The target is UPF0235 protein UT36_C0004G0022, from unclassified Candidatus Peregrinibacteria.

Target sequence: MDKTIPRYYRLKVIPKSSTTELVEIMSDGTLKIRVAAPPEKGKANAELIKFLSNHFGVLKTAITIVSGKSEPLKLIRITK

Starting minibinder sequence: SAMARELVKQLMNVFKGFSNDEEFKAEVKKDFSIEQLKLGIPQIEKYLKQMDPNSKTGKDYQKLHKLLKQVLAAKEAEQ

Modelled complex:
Amino acid sequence: MDKTIPRYYRLKVIPKSSTTELVEIMSDGTLKIRVAAPPEKGKANAELIKFLSNHFGVLKTAITIVSGKSEPLKLIRITK
Amino acid sequence: SAMARELVKQLMNVFKGFSNDEEFKAEVKKDFSIEQLKLGIPQIEKYLKQMDPNSKTGKDYQKLHKLLKQVLAAKEAEQ
Repeated sequence: MDKTIPRYYRLKVIPKSSTTELVEIMSDGTLKIRVAAPPEKGKANAELIKFLSNHFGVLKTAITIVSGKSEPLKLIRITK
Repeated sequence: SAMARELVKQLMNVFKGFSNDEEFKAEVKKDFSIEQLKLGIPQIEKYLKQMDPNSKTGKDYQKLHKLLKQVLAAKEAEQ
């Protein structure tokens, strides 16, 4: 039976940076990511999704921010 | 099993990503199957036998276990 385990990632997002990049993978597995966009929710989240799409090699539509859309601590889901 | 351990890892990620129990349960109900919950819940029970029940981690796993049993019961009732 094909039982693909859902893939969730916890993120800590740092906005207003000069570059968008993965800074580190924290000891609990949280991805610490700086984002080259202002903290205003729409712009930083769009830049984040673009980065995650390239990082994981998936379409932007495969990435959902399921919690913390307006917070630095976010939960995403990746569907393939 | 490795699958059971990976399932619990993902379930704990979801648990820690939500502050609202009903939002957590809705996400799990949507994305995890009855079979996956039946595999993950016994693994959580194994972890609970090995940890301090009064620790932060022990309390997190106890709450995770309780909420997952509620989701499983709800999904089974819909069959």

All structures and binding changes described here are computational predictions, not experimental observations.

## Design 1: E27P/F32Y

The starting binder is the first reference. Its Glu27 hydrogen-bonds to target Tyr8, lies against Tyr8 and Val66, and forms a salt bridge with Arg77, while its Phe32 rests on target Pro6 and Tyr8. E27P/F32Y may render the binder far less potent than the reference in predicted binding. No reliable bound arrangement emerges. Proline could distort helix 2 as well as remove the salt bridge, but the two edits cannot be separated here.

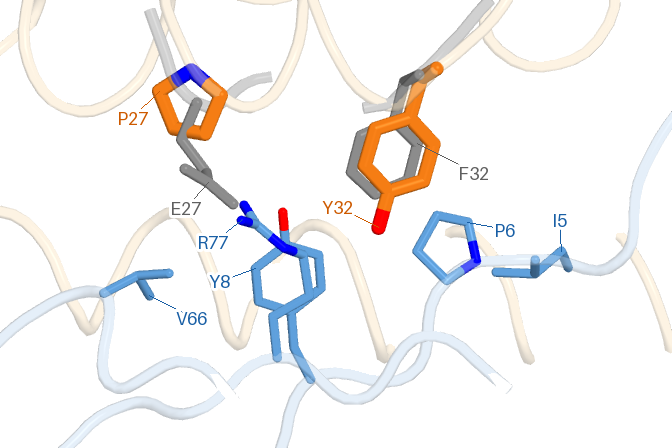
E27P/F32Y with target Ile5, Pro6, Tyr8, Val66 and Arg77; old side chains are gray, new ones orange and target residues blue. Dashes in these pictures mark polar contacts in a single prediction; the description keeps to bonds found in a majority of the models.

## Design 2: E6D/L7A/E27K

Binder Glu6 and Leu7 both touch target Ile5, and binder Glu27 pairs with target Arg77. The model says E6D/L7A/E27K greatly weakens the interface. Asp6 forms a salt bridge with target Arg7 and Ala7 still reaches Ile5, but Lys27 puts a positive charge beside Arg77. Repulsion there is a plausible contributor.

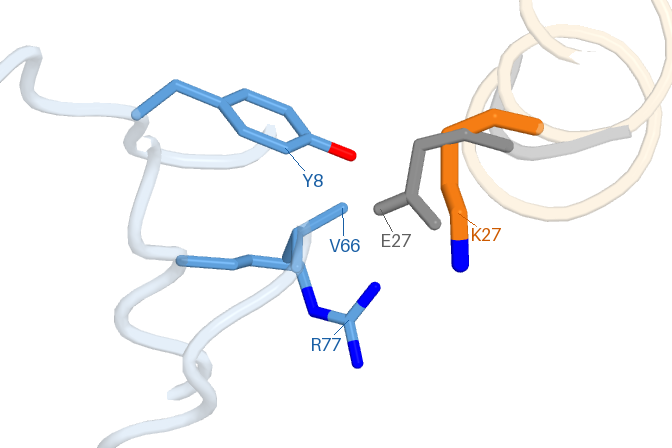
E27K with target Tyr8, Val66 and Arg77.

## Design 3: K16N

Binder Lys16 lies against target Arg10 despite their like charges. What K16N does to predicted binding is weaken it. Asn16 still touches Arg10 and the charge conflict is gone, so the contacts do not explain the loss.

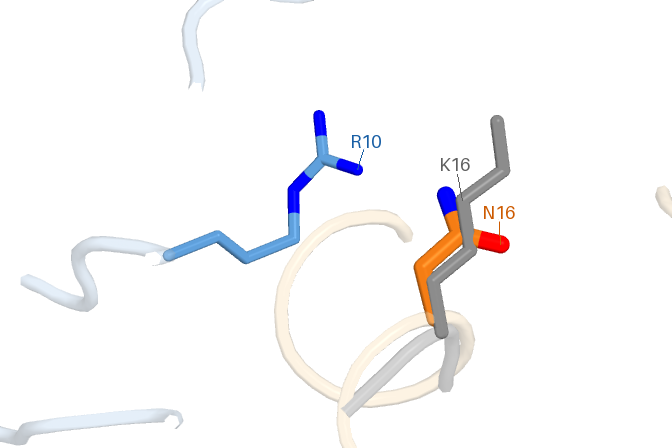
K16N with target Arg10.

## Design 4: E27M

This edit changes only binder Glu27, the partner of target Tyr8, Val66 and Arg77. In terms of binding, E27M is expected to make the binder far inferior to the reference. Met27 keeps just the Val66 contact, and binder Phe18 and Asp31 lose their packing against target Val66 and Pro6, respectively. Hydrophobic contact apparently cannot replace the carboxylate's hydrogen bond and salt bridge.

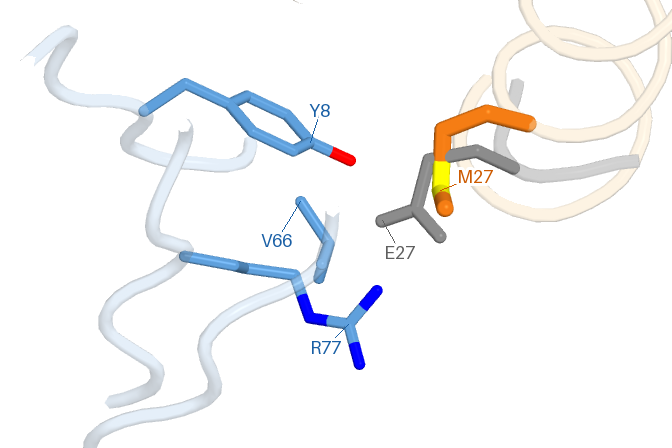
E27M with target Tyr8, Val66 and Arg77.

## Design 5: Q10N

Gln10, in binder helix 1, touches target Ile5 and hydrogen-bonds to the backbone of Tyr8. Predicted binding under Q10N is improved, and this design becomes the reference. Asn10 bonds to the backbones of both target Pro6 and Tyr8, while binder Met3 and Asn13 gain packing against target Ile5 and Tyr8, respectively. An amide shorter by one methylene probably lets the helix sit more snugly along the target's main chain.

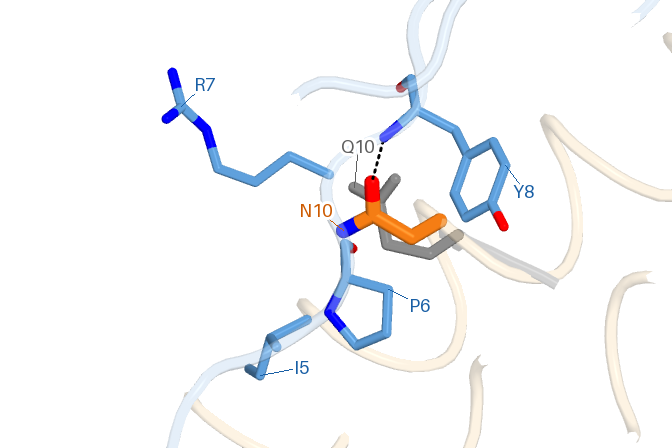
Q10N with target Ile5, Pro6, Arg7 and Tyr8.

## Design 6: L7F/D31V

Binder Leu7 touches target Ile5, while binder Asp31 now lies against target Pro6 and Tyr8 and hydrogen-bonds to the latter. By prediction, L7F/D31V may render the binder much less potent than the reference. The model cannot place it on the target with confidence. Crowding at position 7 or loss of a polar group at 31 could be responsible.

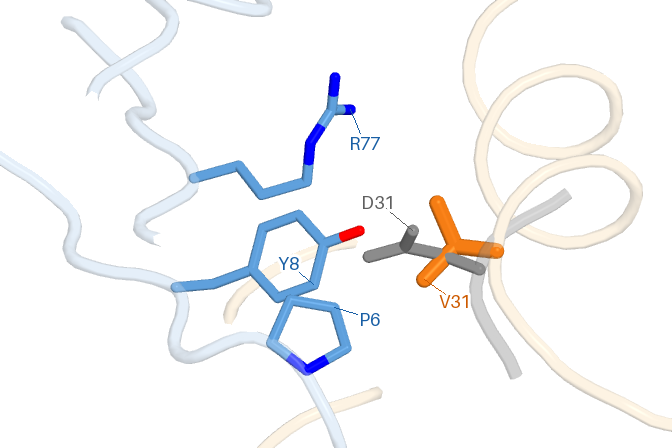
D31V with target Pro6, Tyr8 and Arg77.

## Design 7: K25M/D31N/E76L

Binder Asp31 contacts target Pro6 and Tyr8, whereas binder Lys25 and Glu76 make no lasting contact with the target. The model says K25M/D31N/E76L strengthens the interface, and all three edits enter the reference. Asn31 settles against target Arg77, and binder Asn10 and Glu27 gain packing against target Arg7 and Val66, respectively. Met25 and Leu76 still lack steady target partners, making D31N the likeliest cause, though it is not tested alone.

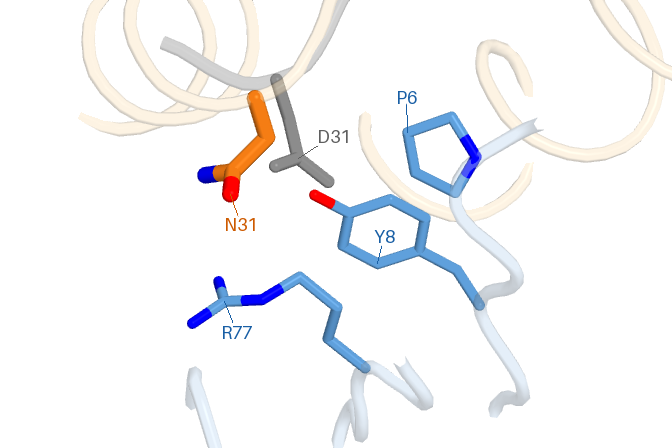
D31N with target Pro6, Tyr8 and Arg77.

## Design 8: N10D

Binder Asn10 rests on target Arg7 and bonds to the Tyr8 backbone. The computed effect of N10D on binding is to weaken it. Asp10 keeps both contacts and adds a salt bridge to Arg7, which binder Glu6 also pairs with while leaving target Ile5. The contacts offer no clear explanation, although stripping water from a charged group may cost more than a salt bridge returns.

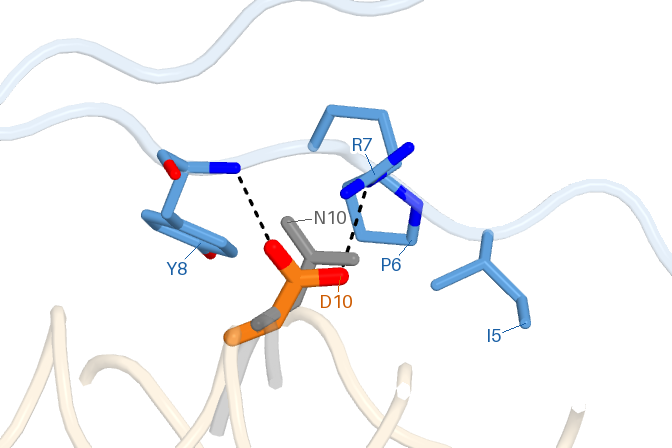
N10D with target Ile5, Pro6, Arg7 and Tyr8.

## Design 9: F32E/E35D

Phe32, in a binder loop, covers target Pro6 and Tyr8, while binder Glu35 only grazes target Asp2. In modelled binding, F32E/E35D makes the binder far inferior to the reference. No dependable complex is predicted. Putting a carboxylate where a phenyl ring met two target rings seems more damaging than shortening a peripheral acid, though either edit may contribute.

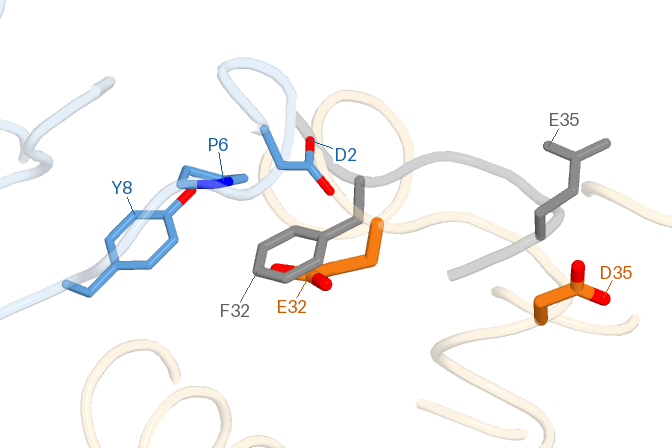
F32E/E35D with target Asp2, Pro6 and Tyr8.

## Design 10: F32Y

This edit adds only a hydroxyl to binder Phe32, the ring against target Pro6 and Tyr8. Predicted binding under F32Y is severely impaired. Tyr32 retains both contacts, but binder Asn10 loses its bond to the Tyr8 backbone and binder Asn13 its packing against that residue. The hydroxyl may be accommodated only by shifting helix 1 on the target. This edit could also account for part of the loss in design 1.

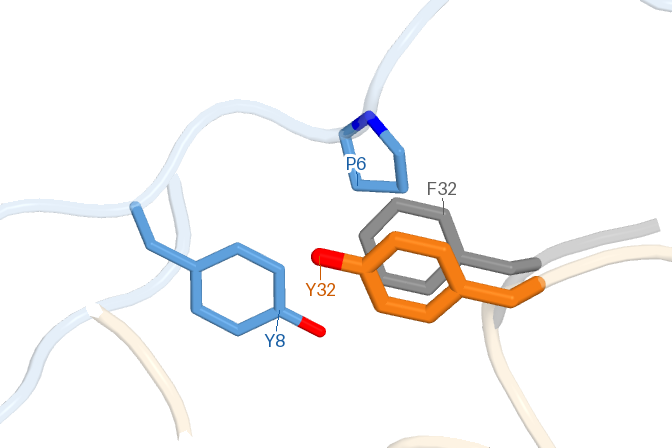
F32Y with target Pro6 and Tyr8.

## Design 11: N10S/N31H

Binder Asn10 engages target Arg7 and the Tyr8 backbone, and binder Asn31 leans on target Arg77. N10S/N31H may render the binder less potent than the reference, according to the model. Ser10 bonds to the backbone of target Pro6 instead of Tyr8, while His31 stays against Arg77 and adds a hydrogen bond to it. Serine may be too short to do asparagine's job, although histidine's share is unknown.

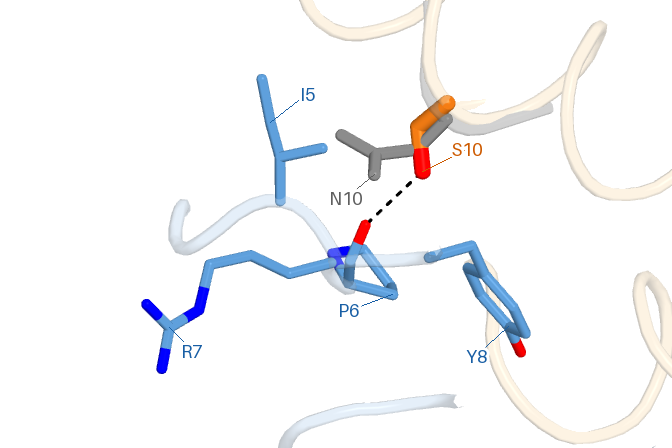
N10S with target Ile5, Pro6, Arg7 and Tyr8.

## Design 12: L7V/F18L

Binder Leu7 touches target Ile5, and binder Phe18, in the loop after helix 1, lies across target Val66, Ser67 and Leu75. The model says L7V/F18L strengthens the interface, so this design becomes the reference. Val7 keeps Ile5, and Leu18 keeps Val66 and Leu75. Binder Asn13 gains a hydrogen bond to target Arg10, while the backbone of binder Gly17 loses one to Ser67. Smaller hydrophobic side chains may fit these surfaces better, but the credit belongs to the pair.

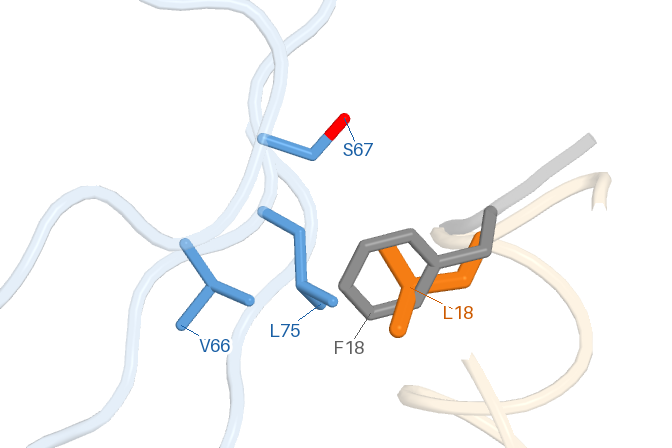
F18L with target Val66, Ser67 and Leu75.

## Design 13: E6Q/F32K/E35R

Binder Glu6 touches target Ile5 and pairs with Arg7. Binder Phe32 covers target Pro6 and Tyr8, and binder Glu35 brushes target Asp2. What E6Q/F32K/E35R does to predicted binding is weaken it sharply. Gln6 moves to target Thr4, Lys32 bonds to the Pro6 backbone and lies along Tyr8, and Arg35 approaches the like-charged target Lys3. The lost salt bridge, missing ring and new repulsion may all contribute.

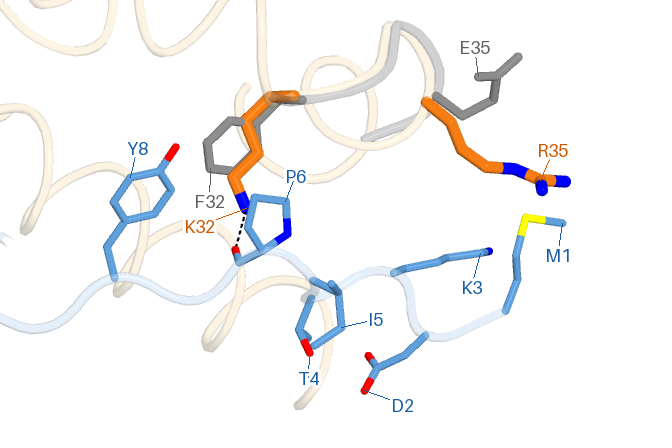
F32K/E35R with target Asp2, Lys3, Pro6, Tyr8 and their neighbors.

## Design 14: K16A/N31L/F32N

Binder Lys16 touches target Arg10, and binder Phe32 rests on target Pro6 and Tyr8. Binder Asn31 meets target Arg77 and bonds through its backbone to Lys3. In terms of binding, K16A/N31L/F32N is expected to make the binder inferior to the reference. Ala16 still touches Arg10, and Leu31 meets Pro6 and Arg77 without the Lys3 bond, but Asn32 hardly reaches Pro6. The missing ring is a likely cost, perhaps partly offset by the leucine next to it.

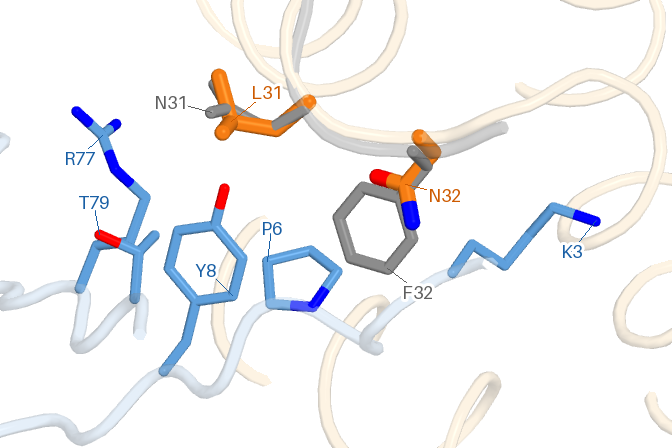
N31L/F32N with target Lys3, Pro6, Tyr8, Arg77 and Thr79.

## Design 15: N10L/N31Q

Binder Asn10 contacts target Arg7 and the Tyr8 backbone, while binder Asn31 contacts target Lys3 and Arg77. Computed binding under N10L/N31Q is greatly impaired. Leu10 lies against target Ile5 and Arg7, and Gln31 against target Pro6 and Arg77, but neither keeps its predecessor's hydrogen bond. Binder Glu6 and Val7 also leave Ile5, suggesting that leucine both removes a polar anchor and displaces its neighbors, though Gln31 may share the blame.

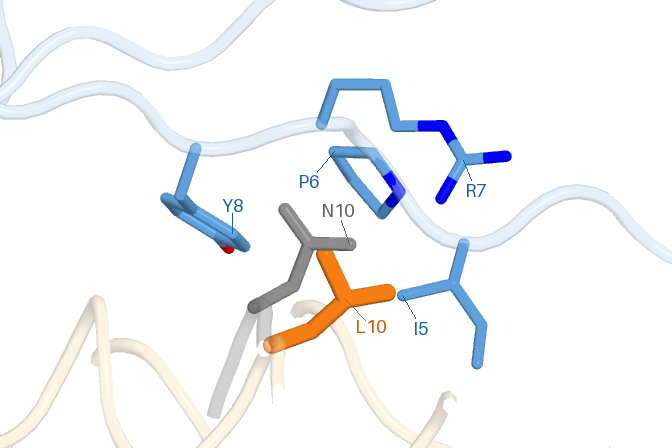
N10L with target Ile5, Pro6, Arg7 and Tyr8.

## Design 16: E6W/N13E/N31D

Binder Glu6 contacts target Ile5 and Arg7, binder Asn13 bonds to target Arg10 and the Tyr8 backbone, and binder Asn31 meets target Lys3 and Arg77. E6W/N13E/N31D may render the binder less potent than the reference in predicted binding. Trp6 covers Ile5 and Arg7, while Glu13 and Asp31 form salt bridges with Arg10 and Arg77, respectively. These gains may not repay the loss of the Arg7 salt bridge and of position 13's bond to the Tyr8 backbone.

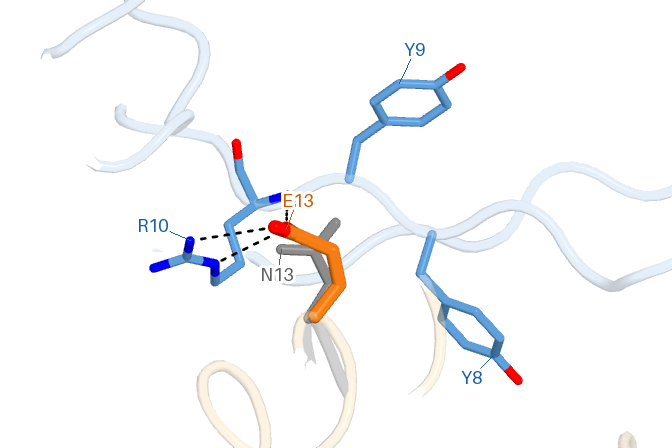
N13E with target Tyr8, Tyr9 and Arg10.

## Design 17: E6D/V14A/G17L

Binder Glu6 engages target Ile5 and Arg7, binder Val14 rests on target Tyr8, and binder Gly17 skims target Arg10, Ser67 and Leu75. The model says E6D/V14A/G17L greatly weakens the interface. Asp6 and Ala14 keep the same partners, and Leu17 reaches target Lys74 and Leu75, so the contacts alone do not explain the result. Leucine may crowd a close approach, or alanine may cover Tyr8 too thinly.

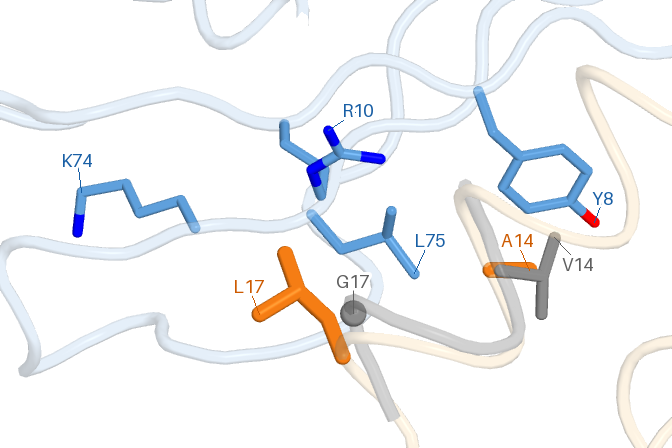
V14A/G17L with target Tyr8, Arg10, Lys74 and Leu75.

## What the target wants from a binder

The best overall is design 12, which carries L7V/Q10N/F18L/K25M/D31N/E76L. It is predicted to bind far better than the starting binder, through a confidently modelled interface.

Final sequence: SAMAREVVKNLMNVFKGLSNDEEFMAEVKKNFSIEQLKLGIPQIEKYLKQMDPNSKTGKDYQKLHKLLKQVLAAKLAEQ

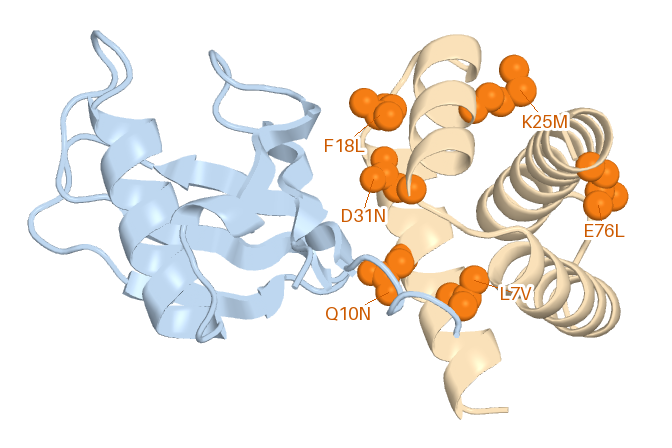
The final complex, with the target pale blue, the binder pale orange and side chains that differ from the start as orange spheres.

The predictions favor a binder that surrounds target Tyr8 and hydrogen-bonds to its backbone. Single edits give the clearest preferences. Binder position 10 favors the short, neutral amide of asparagine, and position 27 a glutamate that reaches target Tyr8 and Arg77. Position 32 favors phenylalanine over target Pro6 and Tyr8, and at position 16 lysine fares better than asparagine despite the nearby target Arg10.

Combined edits give more tentative support to modest aliphatic side chains at binder positions 7 and 18, facing target Ile5 and the Val66 and Leu75 patch. They also favor asparagine at 31 and keeping binder Glu6, Asn13, Val14 and Gly17.

The predictions argue against removing the acid at 27, adding even a hydroxyl at 32, or replacing the asparagine at 10. They also caution against adding acids simply because the target offers arginines, since every design here that gains a salt bridge at an edited position is predicted to bind less well than its reference.